# Nanobody substitutions against a phage baseplate plug family protein

The target is a phage baseplate plug family protein from Arcobacteraceae.

Target sequence: MIKIPIEADPNQSFPVPFENDLIYISLKYKFSGWYMDIKYGDKARNGIRLCSRVLLLKGLNLPFEIIIDDKGLELDPFSLNCFSDGLFDFNIFEREDMEDIRGYDVR

Starting nanobody, numbered sequentially along the chain: QVQLQESGGGLVQPGGSLRLSCAASGSSIRLNNMGWYRQAPGKQREPVAISRLLSSPDYAEPVKGRFTISRDNAQNKVYLQMNSLKPEDTAVYYCWLERFIRGVESWGQGTQVTVSS

Modelled complex:
């Protein structure tokens, strides 16, 4: 797992090194919510609303996942500074985590 | 389905110590929130110690500094070390698991802890 610090900047983009390539992340804060565009290799998804404790990248068949930790608040990220204030954590779950993450799907 | 089995409860004198153990089966605990709740007679079940996946443990105020929660991911177990026990710690102690995704909960059957002279 990799914890990514998120600044109180309503429009930010950054790369994250992963397995000899880069994950390109773009974040926007608008209308009391955070939104993400993501690209890795030839796969991309845009306009992802950041919601807590869900599989944000489900269906992309990526070797990683992004899950927001609400630290027991039972809320989705709701303010410009909620990450920088430490209320929520933005985490990348890596290849070794993926078997455990797939185990959460018990439907 | 995850199943939880507590052990390590018993009778102990005030000031004594106990170590509770919770063995999980049916799923790995590694990516789950785990914890201990307790219920004294005539009272509601209350949280005691919560080990969240990515944060420091949370402790109820009456047990802070006396109780320590820990995990052994290799053995798929969670522990509660209870020191400086007091009569008011007397309760049935329940192991608790919450899946990190979706918050689905599982509970153990409980283990009795009795602190008296």
């Amino acid at each position: 797992m990799i914890k990514i610090p998120i600044e109180a900047d309503p429009n930010q983009s950054f790369p994250v090194p992963f397995e000899n390539d880069l994950i390109y992340i773009s974040l926007k804060y608008k209308f009391s919510g955070w939104y993400m565009d993501i690209k890795y290799g030839d796969k991309a998804r845009n306009g992802i609303r950041l919601c807590s404790r869900v599989l944000l990248l489900k269906g992309l068949n990526l070797p990683f996942e992004i899950i927001i930790d609400d630290k027991g608040l039972e809320l989705d990220p709701f303010s410009l500074n909620c990450f920088s204030d430490g209320l929520f954590d933005f985490n990348i779950f890596e290849r070794e985590d993926m078997e455990d993450i797939r185990g959460y799907d018990v439907r | 389905q995850v199943q939880l089995q507590e052990s390590g409860g018993g009778l102990v004198q005030p000031g004594g110590s106990l170590r509770l153990s919770c063995a999980a089966s049916g799923s790995s605990i590694r990516l789950n929130n785990m914890g201990w709740y307790r219920q004294a007679p005539g009272k509601q079940r209350e949280p005691v110690a919560i080990s969240r996946l990515l944060s420091s443990p949370d402790y109820a105020e009456p047990v802070k500094g006396r109780f320590t929660i820990s995990r052994d991911n290799a053995q798929n177990k969670v522990y509660l070390q209870m020191n400086s026990l007091k009569p008011e710690d007397t309760a049935v102690y329940y192991c608790w698991l919450e899946r990190f995704i979706r918050g689905v909960e599982s509970w153990g059957q409980g283990t009795q802890v009795t602190v008296s002279s």

All structures and binding effects described here are predictions from modelled interfaces, not measurements.

## 1. Positions 31 and 55

In our computational screen, L to F at position 31 (CDR1) with S to V at position 55 (CDR2) is predicted to weaken binding. Binder L31 packs against target F93, D100 and I101, while binder S55 only grazes target D69. The variant cannot be placed reliably. A ring may fit the leucine's site poorly, but the two substitutions are not separated.

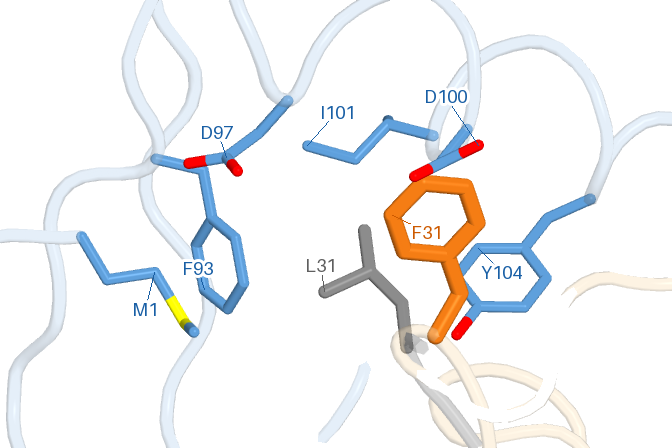
L to F at position 31, overlaid on the earlier pose near target F93, D100 and I101, with the old side chain gray, the new one orange and target residues blue. These views use one predicted model apiece and draw its polar contacts as dashes; the text counts only contacts that most of the models share.

## 2. Position 32

Relative to the working design, still the starting nanobody, N to R at position 32 (CDR1) weakens the predicted association. Binder N32 lightly touches target Y104, and the arginine variant has no dependable pose. A long, positive side chain may be hard to accommodate here.

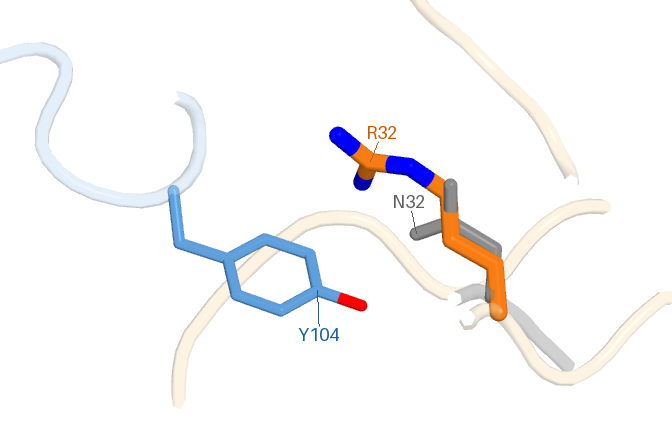
N to R at position 32, overlaid on the earlier pose beside target Y104.

## 3. Positions 32 and 99

N to Q at position 32 with R to E at position 99 (CDR3) is about equivalent to the working design in predicted binding. Binder Q32 hydrogen-bonds to and packs against target Y104. Binder R99 loses its packing and hydrogen bond with that residue, and E99 instead bonds through its backbone to target R53. Gains and losses may cancel, and neither substitution is kept.

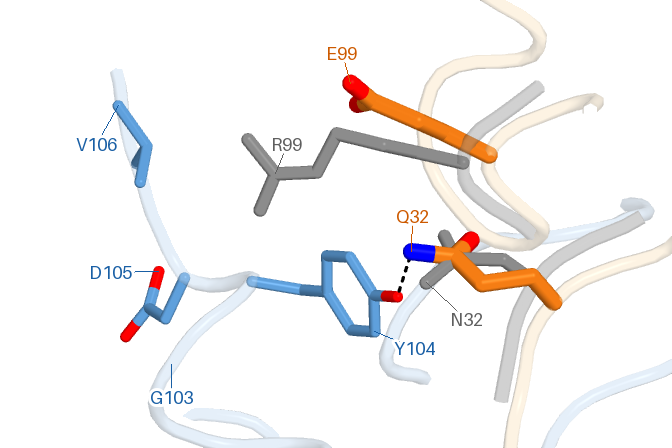
N to Q at position 32 and R to E at position 99, near target Y104 and D105.

## 4. Position 52

The substitution R to K at position 52 (CDR2) is predicted to weaken binding. Binder R52 only brushes target K71 and G72, yet the lysine variant's placement is uncertain. These slight contacts do not explain the loss, although positive charge alone appears insufficient.

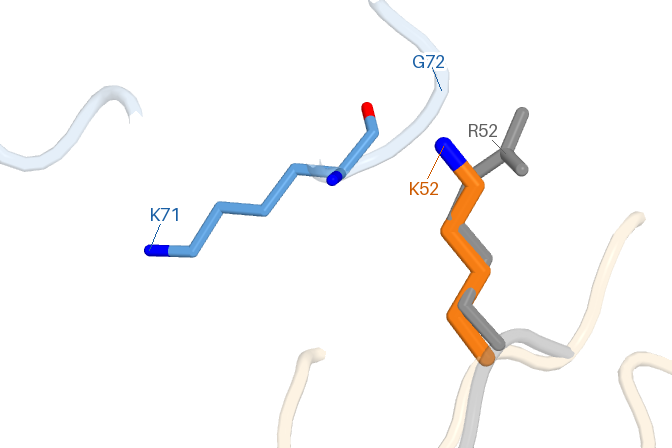
R to K at position 52, overlaid on the earlier pose near target K71 and G72.

## 5. Position 30

Compared with the working design, R to W at position 30 (CDR1) loosens the modelled association. Binder R30 forms salt bridges with D97 and D100 on a target helix and hydrogen-bonds to the backbone of target E96. Tryptophan has no charge to offer this acidic patch, which may be why no reliable pose emerges.

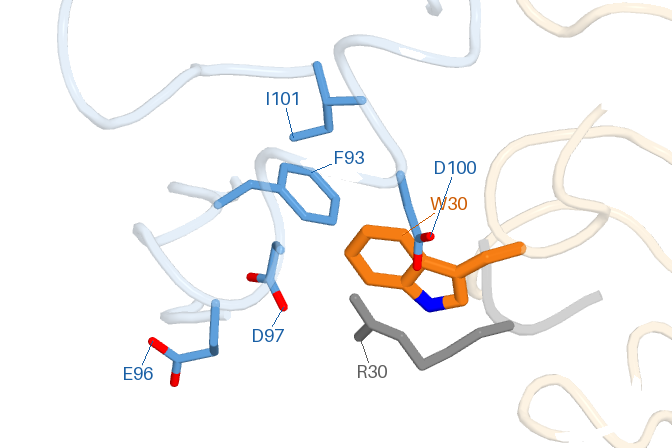
R to W at position 30, near target E96, D97 and D100.

## 6. Position 31

L to Y at position 31 gives weaker predicted binding than the working design. Binder L31 lies against target F93, D100 and I101, with its backbone bonded to target Y104. The tyrosine variant is not placed with confidence, suggesting that a broad ring does not suit this partly hydrophobic site.

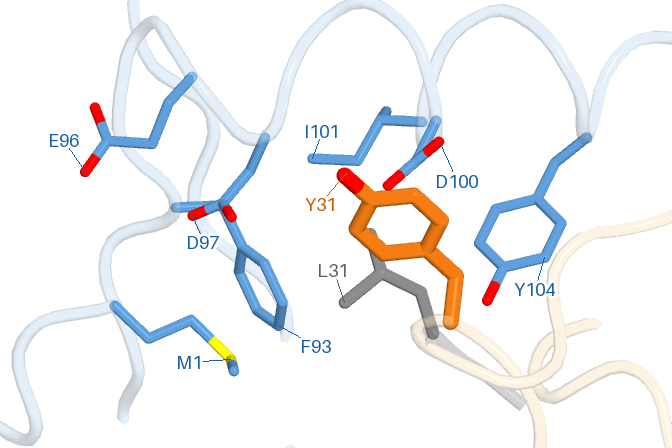
L to Y at position 31, overlaid on the earlier pose near target F93, I101 and Y104.

## 7. Positions 30 and 54

In the screen, R to L at position 30 with L to I at position 54 (CDR2) is predicted to weaken binding. Leucine cannot replace binder R30's salt bridges, and isoleucine reshapes a side chain that packs against target M1 and N91. The resulting pose is unreliable. The lost charge is a plausible cause, but either substitution could contribute.

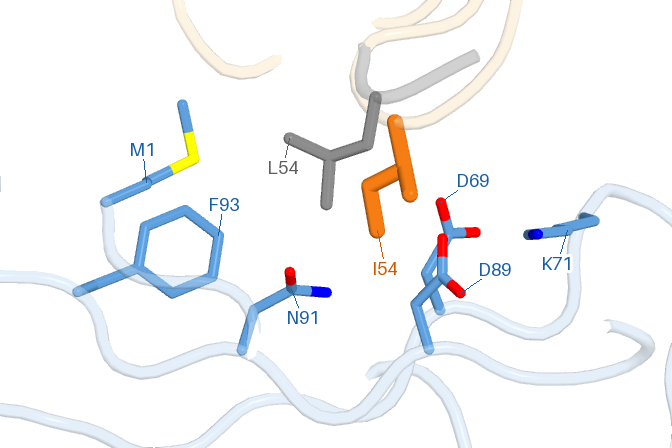
L to I at position 54, overlaid on the earlier pose near target M1 and N91.

## 8. Position 31

Relative to the working design, L to H at position 31 weakens the predicted association. A polar ring replaces the leucine packed against target F93 and I101, and the model finds no convincing arrangement. With phenylalanine and tyrosine, this suggests that the site disfavors rings regardless of polarity.

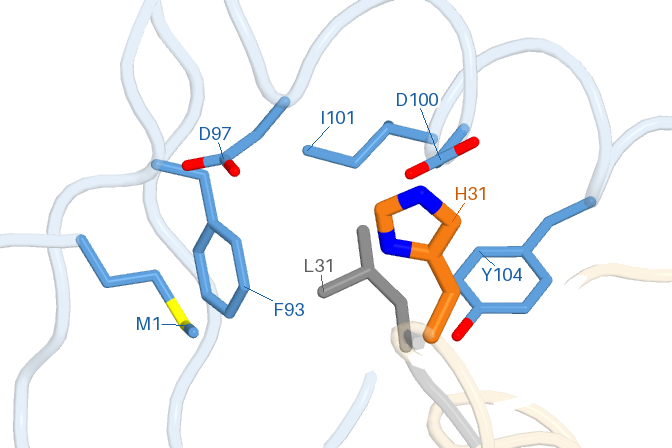
L to H at position 31, overlaid on the earlier pose near target F93, D100 and I101.

## 9. Position 55

S to W at position 55 is weaker than the working design in modelled binding. Binder S55 sits just within reach of target D69, and the tryptophan variant's position on the target is unresolved. A hydrophobic group may suit this acidic neighborhood poorly, which would also fit the earlier valine.

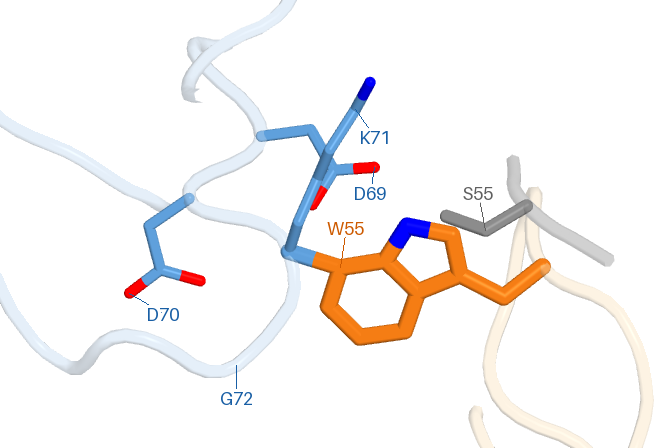
S to W at position 55, near target D69 and K71.

## 10. Position 101

The substitution I to L at position 101 (CDR3) is predicted to weaken binding. Binder I101 nestles among target R53, V54, L55, I67 and Y104, whereas the leucine variant yields no trustworthy pose. The two side chains have the same size but branch differently, so shape probably matters as well as hydrophobicity.

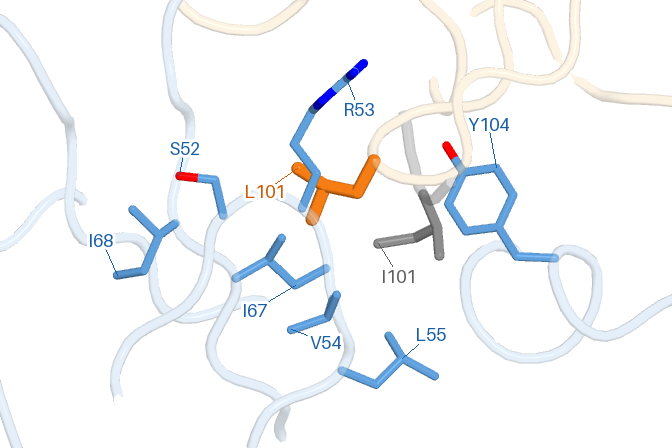
I to L at position 101, overlaid on the earlier pose near target V54, L55, I67 and Y104.

## 11. Positions 28 and 100

Against the working design, S to K at position 28 (CDR1) with F to V at position 100 (CDR3) strengthens the predicted association. Binder S28 barely reaches target D100, whereas K28 bonds to it through its backbone. Binder V100 keeps the phenylalanine's packing against target I67 and F93, leaves target D69, and adds a backbone hydrogen bond to target R53.

Nearby, binder S27 gains a hydrogen bond to target D100, and binder L54 reaches target K3. Binder R30 trades its salt bridge with target D100 and its bond to the target E96 backbone for a salt bridge with E96, and binder L53 loses target F93. A smaller side chain may let CDR3 settle closer while lysine complements the acidic helix, but neither effect is isolated. Both substitutions enter the working design.

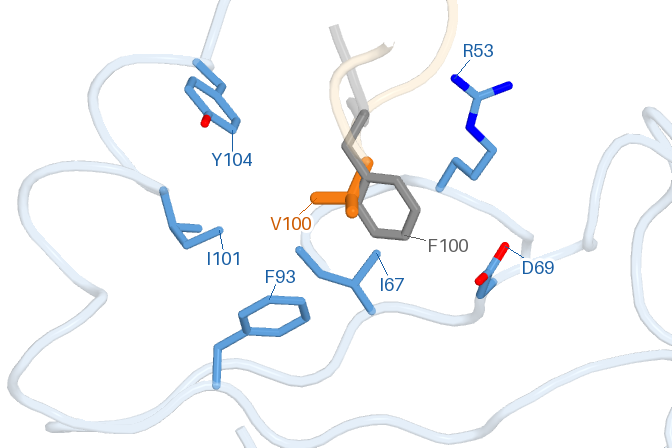
F to V at position 100, near target R53, I67, D69 and F93.

## 12. Positions 52 and 101

R to N at position 52 with I to G at position 101 gives much weaker predicted binding than the new working design. Binder R52 now packs against target K71, and binder I101 against target V54, L55 and Y104. The variant has no credible pose. Glycine removes the hydrophobic side chain entirely, a likely cost, though the asparagine may share responsibility.

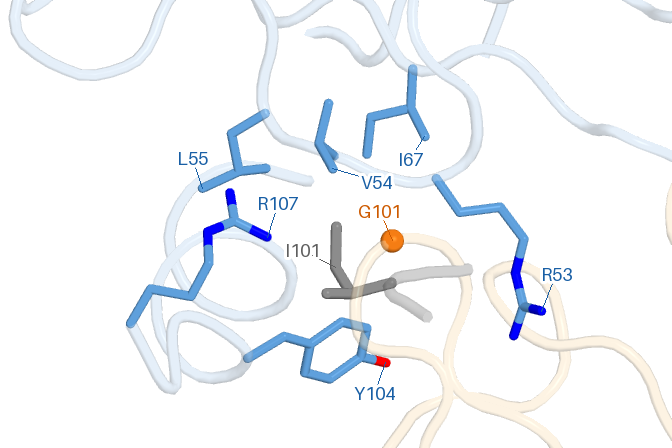
I to G at position 101, overlaid on the earlier pose near target V54, L55 and Y104.

## 13. Position 33

In the screen, N to K at position 33 (CDR1) is predicted to weaken binding greatly. Binder N33 makes only glancing contact with target D69. Lysine could in principle pair with that acid, but the variant cannot be positioned reliably, and the contacts leave the large loss unexplained.

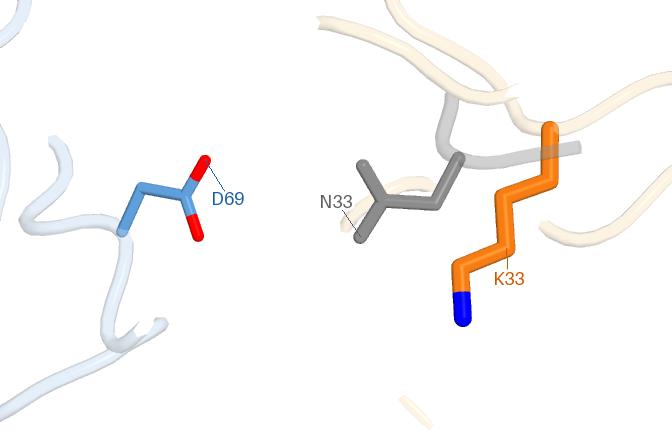
N to K at position 33, beside target D69.

## 14. Position 31

Relative to the working design, L to I at position 31 strengthens the modelled association. Both side chains pack against target F93, D97 and D100, so new partners do not account for the gain. Isoleucine may simply fit more snugly, consistent with a site that prefers aliphatic groups to rings. The substitution is carried forward.

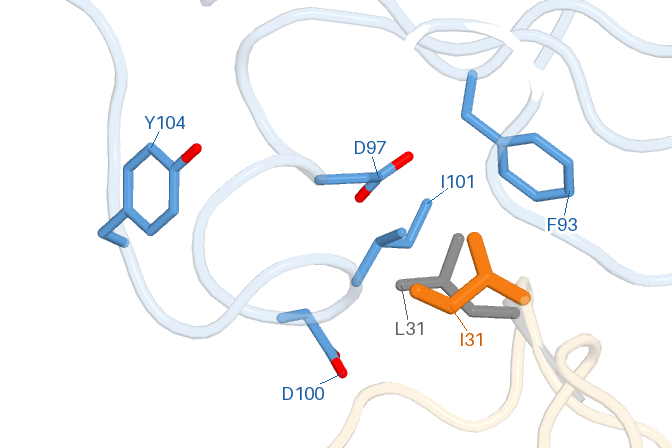
L to I at position 31, near target F93, D97 and D100.

## 15. Positions 53 and 54

L to R at position 53 (CDR2) with L to V at position 54 roughly matches the working design in predicted binding. Binder position 53 exchanges packing against target M1 for a salt bridge with target D69. Binder L54 packs against target M1 and K3, while the shorter V54 only skims target M1, D69 and D89. Binder K28 also bonds to the backbone of target E96, and binder R102 meets target E74. The added contacts may just offset the lost packing, and the working design is unchanged.

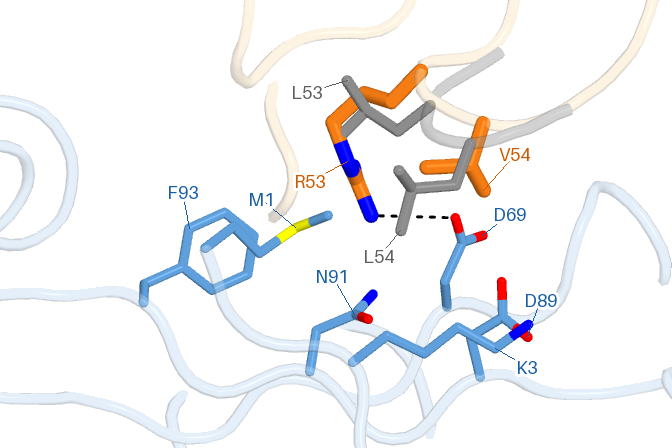
L to R at position 53 and L to V at position 54, near target M1, K3 and D69.

## 16. Positions 52 and 102

Together, R to I at position 52 and R to D at position 102 (CDR3) are predicted to weaken binding sharply. Binder R52 rests against target K71, while binder R102 packs against target R53 and pairs with it backbone to backbone. No dependable pose remains. Aspartate may be repelled by nearby target acids such as E74, but position 52 has not tolerated replacement either, so the cause is ambiguous.

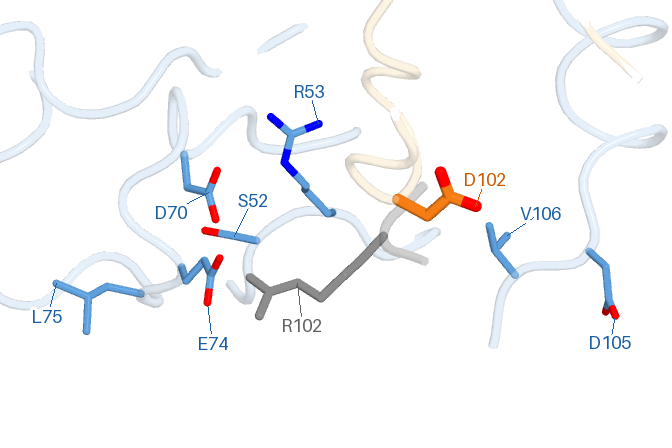
R to D at position 102, near target R53, D70 and E74.

## 17. Position 30

Compared with the working design, R to S at position 30 greatly weakens the predicted association. Binder R30 forms salt bridges with target E96 and D97, and the serine variant's placement is doubtful. Large, medium and small uncharged replacements have all fared worse, suggesting that the helix needs the positive charge.

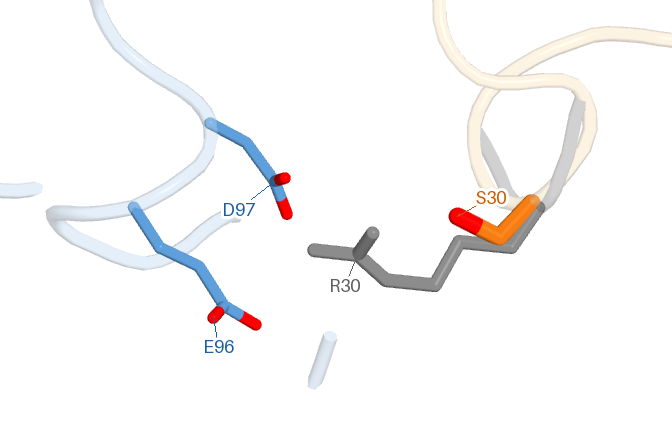
R to S at position 30, overlaid on the earlier pose near target E96 and D97.

## 18. Position 104

V to P at position 104 (CDR3) gives stronger predicted binding than the working design. Neither side chain holds a steady contact with the target, so the effect is probably indirect, perhaps through proline stiffening the loop. Binder K28 replaces its backbone bond to target D100 with packing and a salt bridge. Binder S27 moves its hydrogen bond from target D100 to target Y104, and binder R30 loses its salt bridge with target E96. The proline is kept.

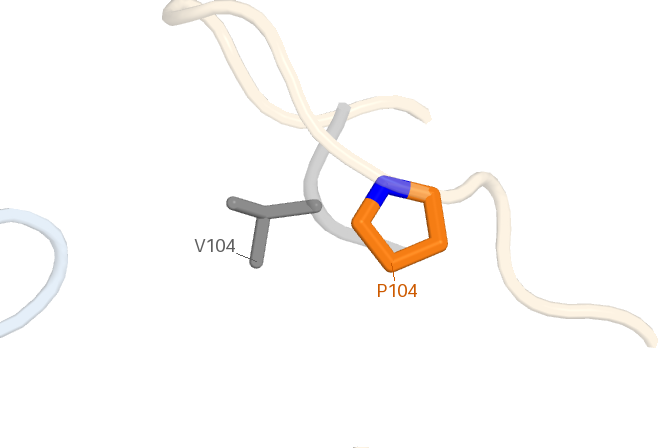
V to P at position 104, with no target residue close enough to be drawn.

## The final design

The best design overall combines S to K at position 28, L to I at position 31, F to V at position 100 and V to P at position 104. Its interface is modelled with confidence, and it is predicted to bind far better than the starting nanobody.

Final sequence: QVQLQESGGGLVQPGGSLRLSCAASGSKIRINNMGWYRQAPGKQREPVAISRLLSSPDYAEPVKGRFTISRDNAQNKVYLQMNSLKPEDTAVYYCWLERVIRGPESWGQGTQVTVSS

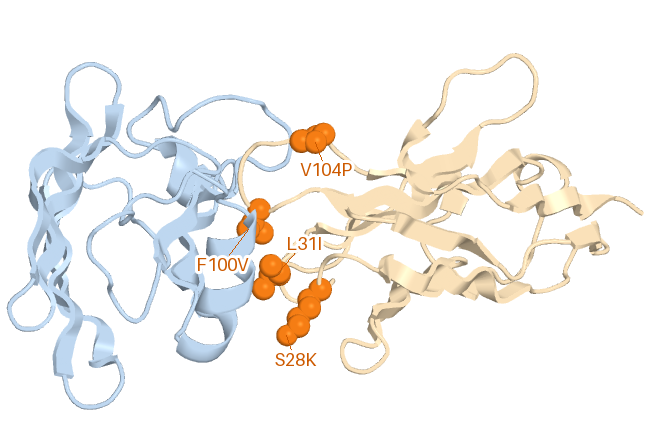
The final complex, with the target pale blue, the binder pale orange and the side chains that differ from the start as orange spheres.

## What the predictions favor

At the target's acidic helix, the predictions favor positive charge. Binder R30 pairs with target D97 and D100, and binder K28, introduced only alongside V100, also pairs with target D100. Beside them, position 31 is best served by isoleucine, which packs against target D97, D100, I101 and Y104.

The hydrophobic surface favors branched aliphatic side chains. Binder I101 lies against target V54, L55, I67 and Y104, and binder V100 against target I67 and F93. Binder L53 and L54 cover target M1, although an arginine and valine pair does about as well.

Around these, the predictions favor keeping binder R52 and R102, which in the final model form salt bridges with target D69 and D76, respectively. Small polar residues suit binder positions 32 and 55, which bond to target Y104 and D89, respectively, and proline at binder position 104 appears to help without a steady contact.

The binder substitutions to avoid are uncharged residues at position 30, rings at 31, arginine at 32, lysine at 33 and tryptophan at 55. Even the conservative exchanges R to K at position 52 and I to L at position 101 are predicted to cost affinity.